Scientist: The target is an HTH cro/C1-type domain-containing protein from Bacillota, or possibly one domain of it. Its sequence is MKNNELNIEIGQRLRNIRIKKNLTQEEMADRICVSCKHYGEVERGKSGFSLENWIRLSTAFHIDLNYLFAGQNTDKIEEDTNFYLIPQQTEDQKMLLQNIFELIEEYAELKK

The starting binder, an 84-residue minibinder, is SSAFQDRVIAAAGLSEEDSKIVKKVMDEGFDVIEELFEKLGIKDEKLYSKGVSKLEDAMSLLAEAKDFDAMVDLVDRMKSKLNQ

Structure prediction before any mutation:
């Protein structure tokens, strides 16, 4: 998954969490000491927070980082393709697994 | 793993010399999968089995086509990605 697409997905899930909690963007931004403009950019997938600010957000609002970063939600049925995403892994580590599996599939497709 | 290799060698009708090459390449490929999961700390057995199955499918197709260069190339590229 490309970085830009991941940021958009994370931002959409963050927005959903905020709306469920009946909070404004300003209230969320104030709690973690970021500008409302920056917070809004993150929700729209245009930017990201530092790891420290993601942790502050999770702590302050009891947000499940597995859901936020990887889309793993106990209230939803997860497909097989989503179960190899590991929480707290770096983007490079997640891409390593995907890149090797895709490489293997490319060689299999050449001989079908 | 040994049973899988034997089945592929038999299905492809490989010579003794070619069988040694194929067994070595397959072993190296499976070692890369094992090392990948150790490196990432992943303990999900279904995901591991899925990775093993994907490699088995590719290796079976390549060996039956007798494309040993492609088998070596696949494993070399897997090692390259693993080691960055």
């Amino acid at each position: 998954m490309k970085n830009n697409e991941l940021n958009i997905e994370i931002g959409q899930r963050l927005r959903n969490i905020r709306i469920k909690k009946n909070l404004t963007q300003e209230e969320m931004a104030d709690r973690i000491c970021v500008s409302c403009k920056h917070y809004g950019e993150v929700e729209r997938g245009k930017s990201g927070f530092s790891l420290e600010n993601w942790i502050r957000l999770s702590t302050a609002f009891h947000i499940d980082l597995n859901y936020l970063f990887a889309g793993q939600n106990t209230d939803k049925i997860e497909e097989d393709t989503n179960f190899y995403l590991i929480p707290q892994q770096t983007e490079d580590q997640k891409m390593l697994l995907q890149n090797i599996f895709e490489l293997i599939e490319e060689y299999a497709e050449l001989k079908k | 793993s040994s049973a899988f290799q034997d089945r592929v060698i038999a299905a492809a009708g490989l010579s003794e010399e070619d069988s040694k090459i194929v067994k070595k390449v397959m072993d190296e490929g499976f070692d890369v999968i094992e090392e990948l999961f150790e490196k990432l700390g992943i303990k999900d057995e279904k995901l591991y089995s899925k990775g093993v199955s994907k490699l088995e499918d590719a290796m079976s197709l390549l060996a039956e086509a007798k494309d040993f260069d492609a088998m070596v190339d696949l494993v070399d590229r897997m090692k390259s990605k693993l080691n960055q």

Where does it sit?

Colleague: Mainly along a target helix that presents L96, L97, I100, F101, L103, I104, Y107 and A108, with E105 and K111 forming salt bridges. All structures and binding effects here come from computation, not experiment.

Scientist: I'll name swaps by binder residue, with their partners on the target. The first trial is G51F, K54A and L61I. G51 grazes target F101, K54 meets F101 and pairs with E105, and L61 rests on A108. Do these reduce predicted affinity?

Colleague: No, predicted affinity seems steady, so we keep the starting design. Binder F51 reaches target F83, L97 and F101, and I61 adds K111, but A54 gives up the salt bridge. Gains and losses may cancel.

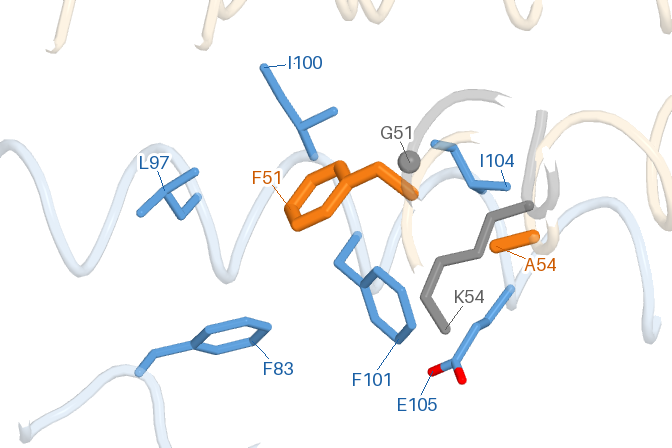
K54A and G51F near target F83, L97, F101 and E105, with old side chains gray, new ones orange and target residues blue. In every panel, a dashed line is a polar contact in that particular model; the text goes by what most predictions agree on, which may be fewer bonds.

Scientist: What do D44S, S49N, K50S and G51F do to the modelled strength of the complex? D44 and S49 have no steady partner, K50 brushes target T81, and G51 brushes F101.

Colleague: They strengthen it in the model, and this becomes the working design. The pose shifts, with binder F51 against target F83, L97, I100 and F101, and N49 against H62. Both serines contribute little contact. The ring plausibly fills hydrophobic space that glycine leaves empty, but G51F also featured in the neutral trial, so it can't take sole credit.

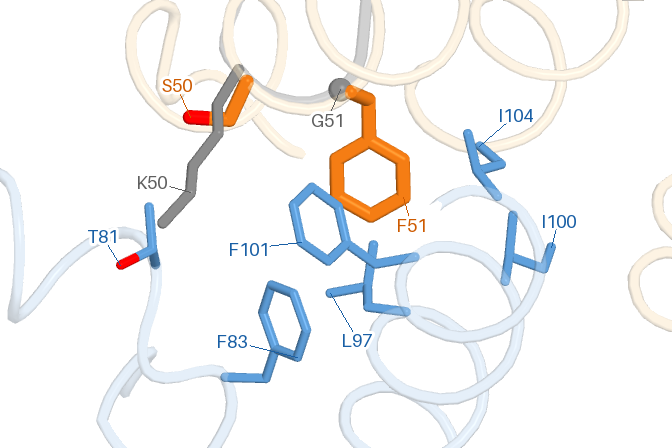
G51F and K50S near target T81, F83, L97 and F101, with the old binder laid onto the new pose.

Scientist: Take S44D, S50R, F51A and L61V. S44 has no steady partner, S50 skims target T81 and F101, F51 fills that hydrophobic patch, and L61 meets A108 and K111. Is affinity predicted to rise or fall?

Colleague: It is predicted to fall, so we drop them. Binder A51 keeps only target F101, and V61 hardly reaches A108. A hydrogen bond from R50 to the target's D80 backbone apparently can't repay the lost packing.

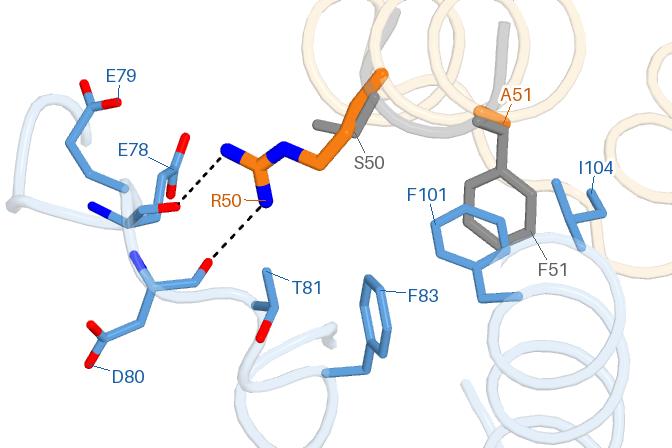
F51A and S50R near target D80, F83 and F101.

Scientist: Now K46Y, K54A and A70V. K46 lies against target D80, K54 against F101, I104 and E105, and A70 just reaches Y107. Do they lower predicted affinity?

Colleague: No, it seems to increase, and all three join the working design. The pose shifts again. Binder Y46 meets target L6, V70 packs against Y107, and A54 retains F101. The binder's G41 and K43 backbones hydrogen-bond to target N66, and S44 to the F69 backbone. Engaging this second surface may explain the gain.

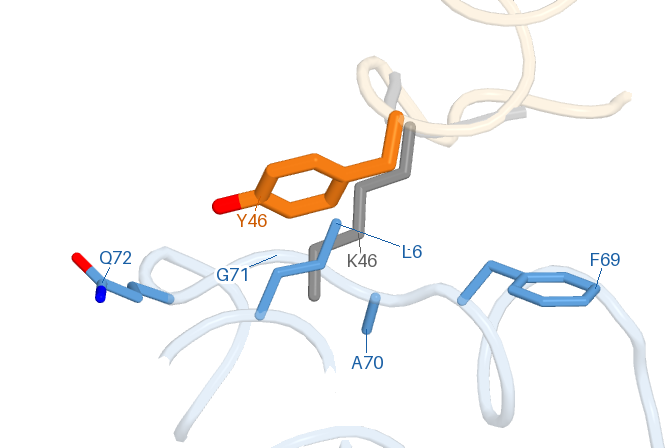
K46Y near target L6 and F69, with the old binder laid onto the new pose.

Scientist: How do L36T, F37I, K43P and D73K affect the computed complex? L36 covers target L96, L97 and I100, and F37 touches L97. K43 bonds to N66, and D73 to Y107.

Colleague: They are predicted to weaken it greatly and are discarded. Binder T36 and I37 lose target L97, and K73 loses the Y107 hydrogen bond. P43 has no backbone NH to donate, and both loop bonds to target N66 disappear. Any of these could contribute.

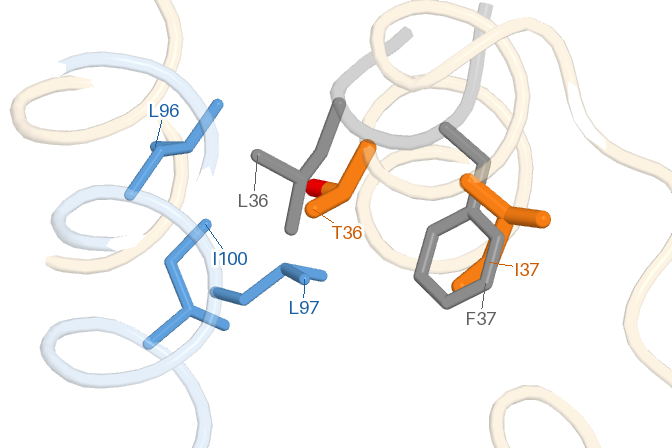
L36T and F37I near target L96, L97 and I100.

Scientist: Does a variant with I42M and S50M gain or lose predicted affinity? I42 touches target L97, while S50 only grazes F101.

Colleague: It gains predicted affinity and becomes the working design. Binder M42 reaches target L65, N66 and Q89, M50 lies on L51 and F101, and Y46 now hydrogen-bonds to W54. Long, flexible, nonpolar side chains probably reach surfaces that the shorter ones miss.

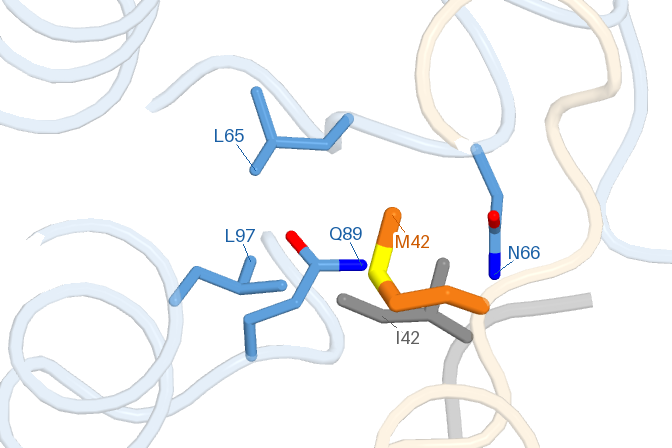
I42M among target L65, N66, Q89 and L97.

Scientist: Consider A58V, R77N, K81R and L82M. A58 faces target A108, and R77 touches L103 and bonds to Y107. K81 lies along N99, I100 and L103, and L82 skims L96 and I100. Is affinity expected to drop?

Colleague: Yes, it seems to drop, so none is kept. Binder N77 preserves its contacts, V58 adds target Y107, and R81 bonds to the N99 backbone. Yet binder L55 and L74 lose target I104, and L61 loses A108. Perhaps the branched valine holds the helices apart.

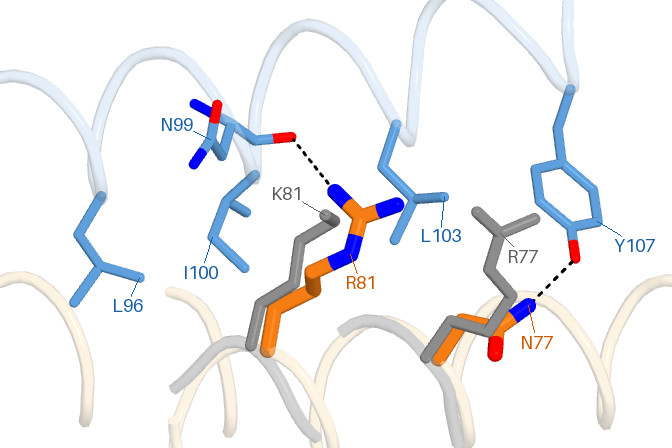
K81R and R77N near target N99, I100, L103 and Y107.

Scientist: What do M42I and M50R do to predicted strength? M42 touches target L65, N66 and Q89, and M50 touches L51 and F101.

Colleague: They weaken the modelled complex, and the methionines stay. Binder I42 returns to target L97, while R50 trades its packing for a hydrogen bond to the F49 backbone. That suggests nonpolar reach matters here, though the pair doesn't reveal which methionine matters more.

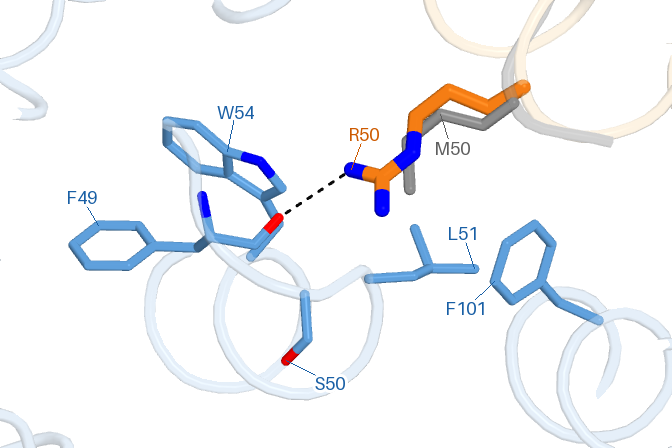
M50R near target F49, L51 and F101.

Scientist: Explain whether L36W with K43A gains or loses predicted affinity. L36 sits on target L96, L97 and I100, and K43 bonds to N66 through its backbone.

Colleague: It loses a great deal in the prediction and is set aside. Binder A43 keeps the backbone bond, but W36 retains only target I100, and binder L74 loses I104. The tryptophan is the likelier cause, perhaps being too bulky to seat where leucine does.

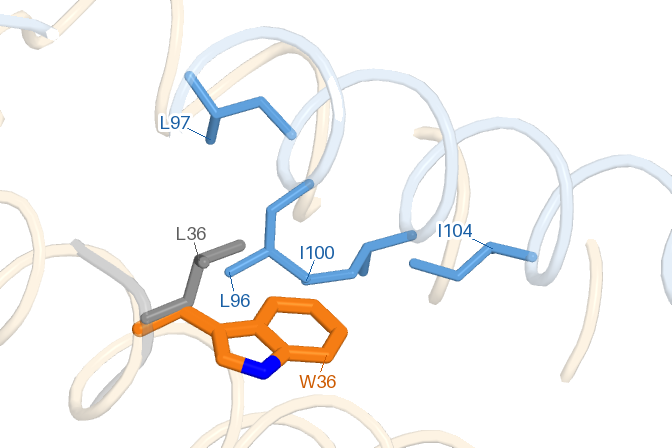
L36W near target L96, L97 and I100.

Scientist: Next are A58P, L61Y and D67F. A58 touches target A108, L61 touches A108 and K112, and D67 pairs with K111. Do they reduce computed affinity?

Colleague: Yes, computed affinity falls sharply, and we don't keep them. No reliable pose emerges, so there are no new contacts to read. Proline can disrupt a helix, and phenylalanine can't form a salt bridge, but those are only possible explanations.

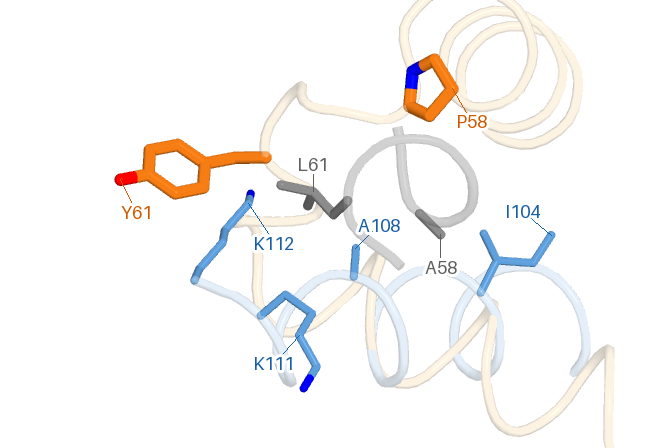
L61Y and A58P near target A108, K111 and K112, with the variant laid onto the earlier design's pose.

Scientist: What happens to the modelled complex with L74F and L82A? L74 nestles among target L103, I104 and Y107, while L82 brushes L96 and I100.

Colleague: It is predicted to weaken, so the working design stands. Both new residues keep their partners, but binder L55 loses target I104, and L62 and D67 lose their packing and salt bridge with K111. The larger ring may be displacing its neighbours.

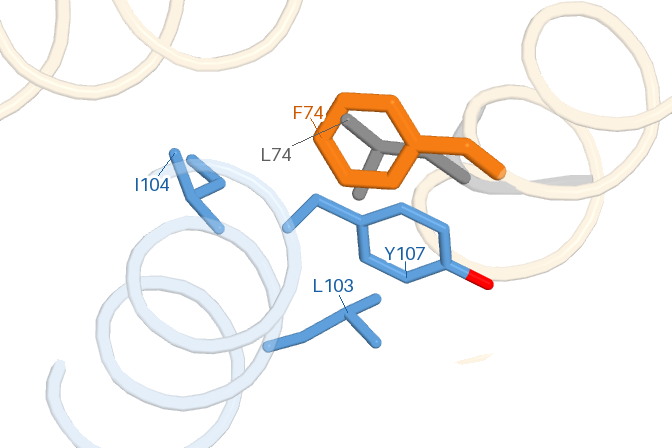
L74F near target L103, I104 and Y107.

Scientist: Would S44D, L47F, M50S and L61K gain or lose affinity in the model? S44 and L47 touch target F69, M50 touches L51 and F101, and L61 touches A108 and K112.

Colleague: The predicted loss is large, and they are dropped. Binder F47 adds target L51 and L65, and D44 keeps F69. However, S50 and K61 make only glancing contact, and both loop bonds to target N66 vanish. Those losses probably outweigh the ring's extra packing.

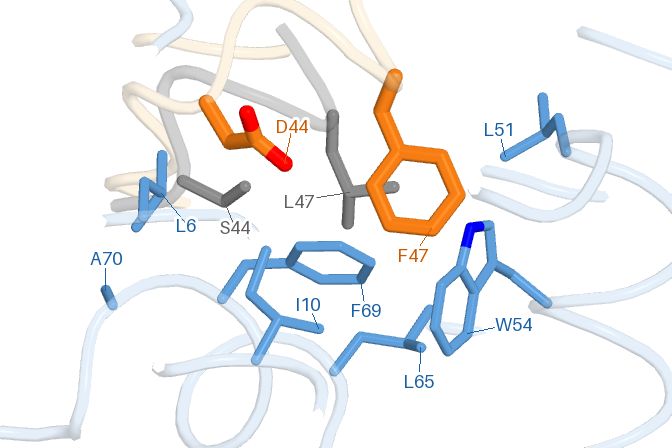
L47F and S44D near target L51, L65 and F69.

Scientist: Then M42I, F51A, A54K and D69E. M42 meets target L65, N66 and Q89, and F51 meets L51, L97, I100 and F101. A54 touches F101, and D69 has no steady partner. Does predicted affinity decrease?

Colleague: Yes, it seems to decrease steeply, so these go no further. Binder I42 only skims its neighbours, A51 keeps just target F101, and Y46 loses its bond to W54. K54 restores the salt bridge to target E105, which apparently can't replace so much hydrophobic burial.

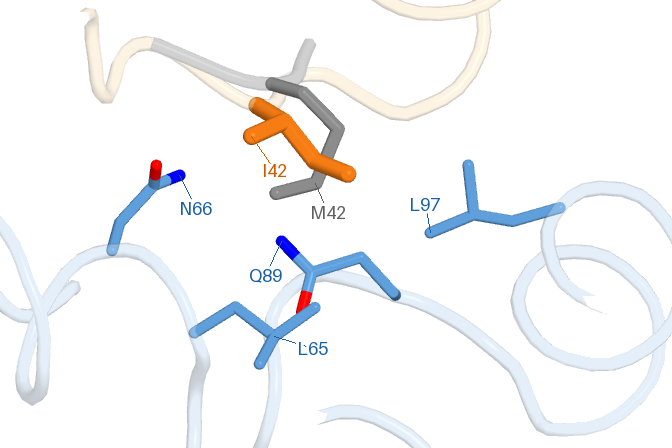
M42I near target L65, N66, Q89 and L97.

Scientist: What do L62F and L74I do to computed binding strength? L62 touches target Y107 and K111, and L74 touches L103, I104 and Y107.

Colleague: They lower it in the model, and both leucines stay. Each replacement keeps only target Y107, and binder D67 loses its salt bridge. Isoleucine matches leucine in size but branches nearer the backbone, so shape may matter at binder position 74.

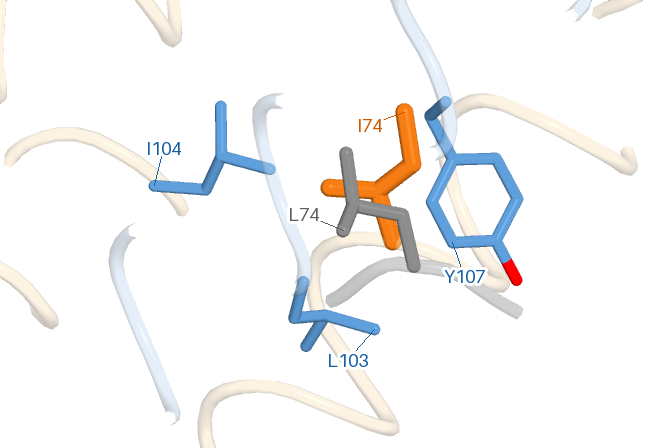
L74I near target L103, I104 and Y107.

Scientist: Does predicted affinity rise or fall with Y46M, L74R and R77I? Y46 lies against target I10, W54 and F69 and bonds to W54. L74 meets L103, I104 and Y107, and R77 touches L103 and bonds to Y107.

Colleague: It is expected to fall a long way, and the swaps are dropped. The variant has no dependable pose. I would suspect placing a charge in a hydrophobic spot while removing two hydrogen-bonding side chains, but no contacts confirm that.

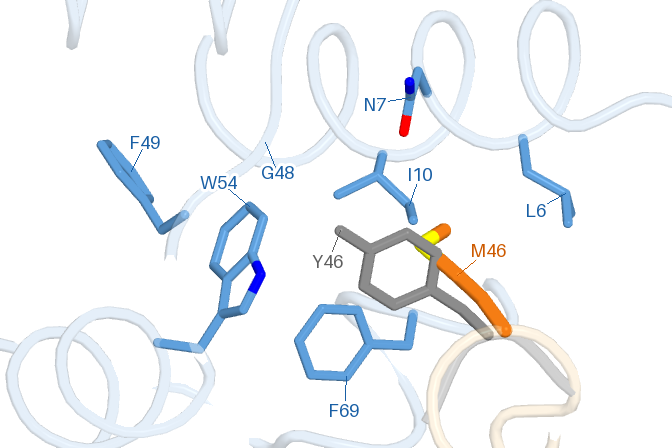
Y46M near target I10, W54 and F69, with the variant laid onto the earlier design's pose.

Scientist: Take L36F, K43P, L55Y and L82M. L36 covers target L96, L97 and I100, and K43 bonds to N66. L55 touches I104, and L82 skims L96 and I100. Do they reduce modelled affinity?

Colleague: Yes, modelled affinity seems to decline, so we leave them out. Binder F36 keeps all three partners, but P43 exchanges the N66 bond for contact with target Q72, and Y55 hardly meets I104. Those two changes seem the likelier costs.

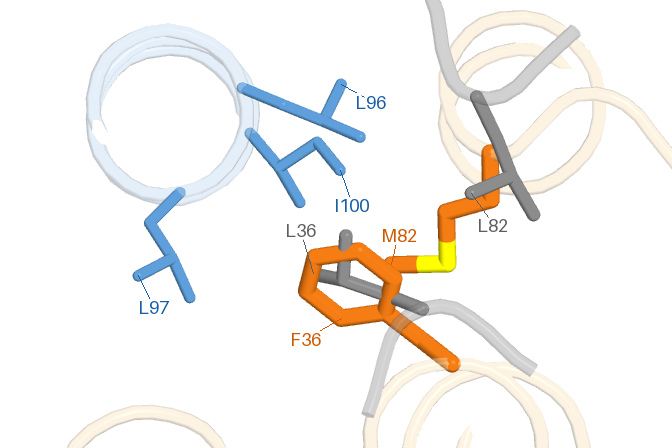
L36F and L82M near target L96, L97 and I100.

Scientist: What do L36V and M42N do to the predicted complex? L36 has those same partners, and M42 rests on target L65, N66 and Q89.

Colleague: They are predicted to weaken it severely and aren't kept. Binder V36 and N42 only graze the target, and both loop bonds to target N66 go. Valine is probably too short, and methionine may help hold the loop where its backbone can bond.

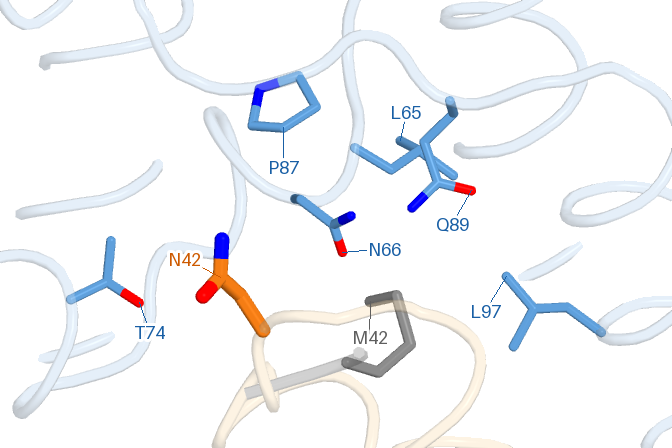
M42N near target L65, N66 and Q89.

Scientist: Explain whether Y46M with L74G gains or loses computed affinity. Y46 contacts target I10, W54 and F69, and L74 contacts L103, I104 and Y107.

Colleague: It loses heavily in the computation, leaving the working design unchanged. Binder M46 touches target L6, I10 and F69 but gives up W54, and G74 merely brushes Y107. Glycine likely leaves a cavity and loosens the helix, though the lost tyrosine may contribute too.

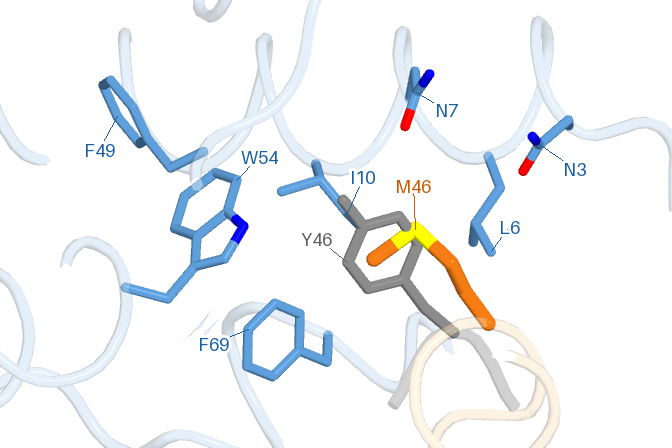
Y46M near target L6, I10, W54 and F69.

Scientist: Now N49S, M50K, A54K and L61I. N49 has no steady partner, M50 touches target L51 and F101, A54 touches F101, and L61 touches A108 and K112. Do they reduce predicted affinity?

Colleague: Yes, it seems to drop markedly, so they are discarded. The pose shifts. Binder K54 reaches target F101, I104 and E105, but K50 makes only slight contact, I61 loses K112, and the loop lets go of N66 and F69. Losing that second surface probably dominates.

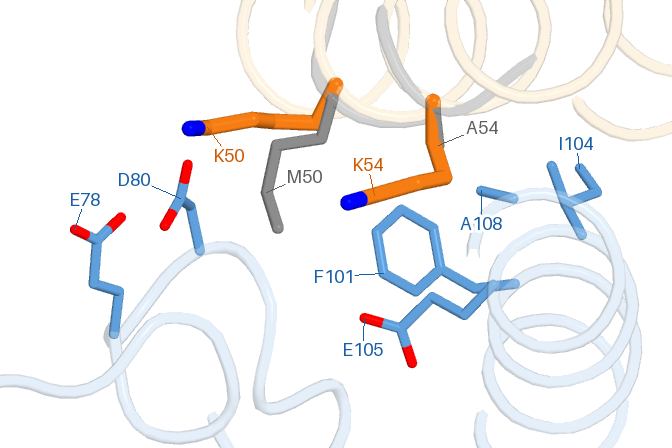
A54K and M50K near target E78, F101, I104 and E105, with the old binder laid onto the new pose.

Scientist: Which design is best overall?

Colleague: The one from the sixth trial, carrying I42M, D44S, K46Y, S49N, K50M, G51F, K54A and A70V. It is predicted to bind far better than the start, with a confidently modelled interface. Its sequence is SSAFQDRVIAAAGLSEEDSKIVKKVMDEGFDVIEELFEKLGMKSEYLYNMFVSALEDAMSLLAEAKDFDVMVDLVDRMKSKLNQ

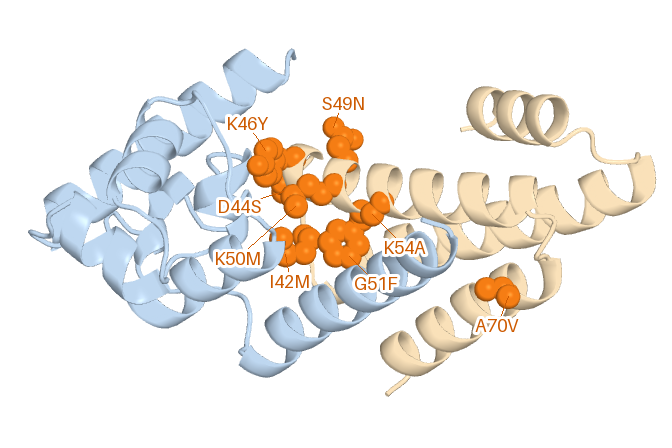
The whole final complex, with the target pale blue, the binder pale orange and side chains that differ from the start as orange spheres.

Scientist: So what does this target want from a binder?

Colleague: The predictions favor well-fitted hydrophobic side chains along the target helix. Binder L36 covers target L96, L97 and I100, F51 covers L97, I100 and F101, and L74 sits among L103, I104 and Y107. Leucines at binder 55, 61 and 62 extend that strip, with small alanines at 54 and 58. At the edges, binder D73 and R77 hydrogen-bond to target Y107, and D67 pairs with K111.

They also favor engaging the second surface, with flexible methionines at binder 42 and 50, a tyrosine at 46 that packs and bonds to target W54, and a loop whose backbone can bond to target N66.

They argue against replacing binder L36 or L74, shrinking F51, putting a charge at 50, placing proline at 43 or 58, or trading packing for a single polar contact. Since every trial combines swaps, each of these individual preferences remains an inference.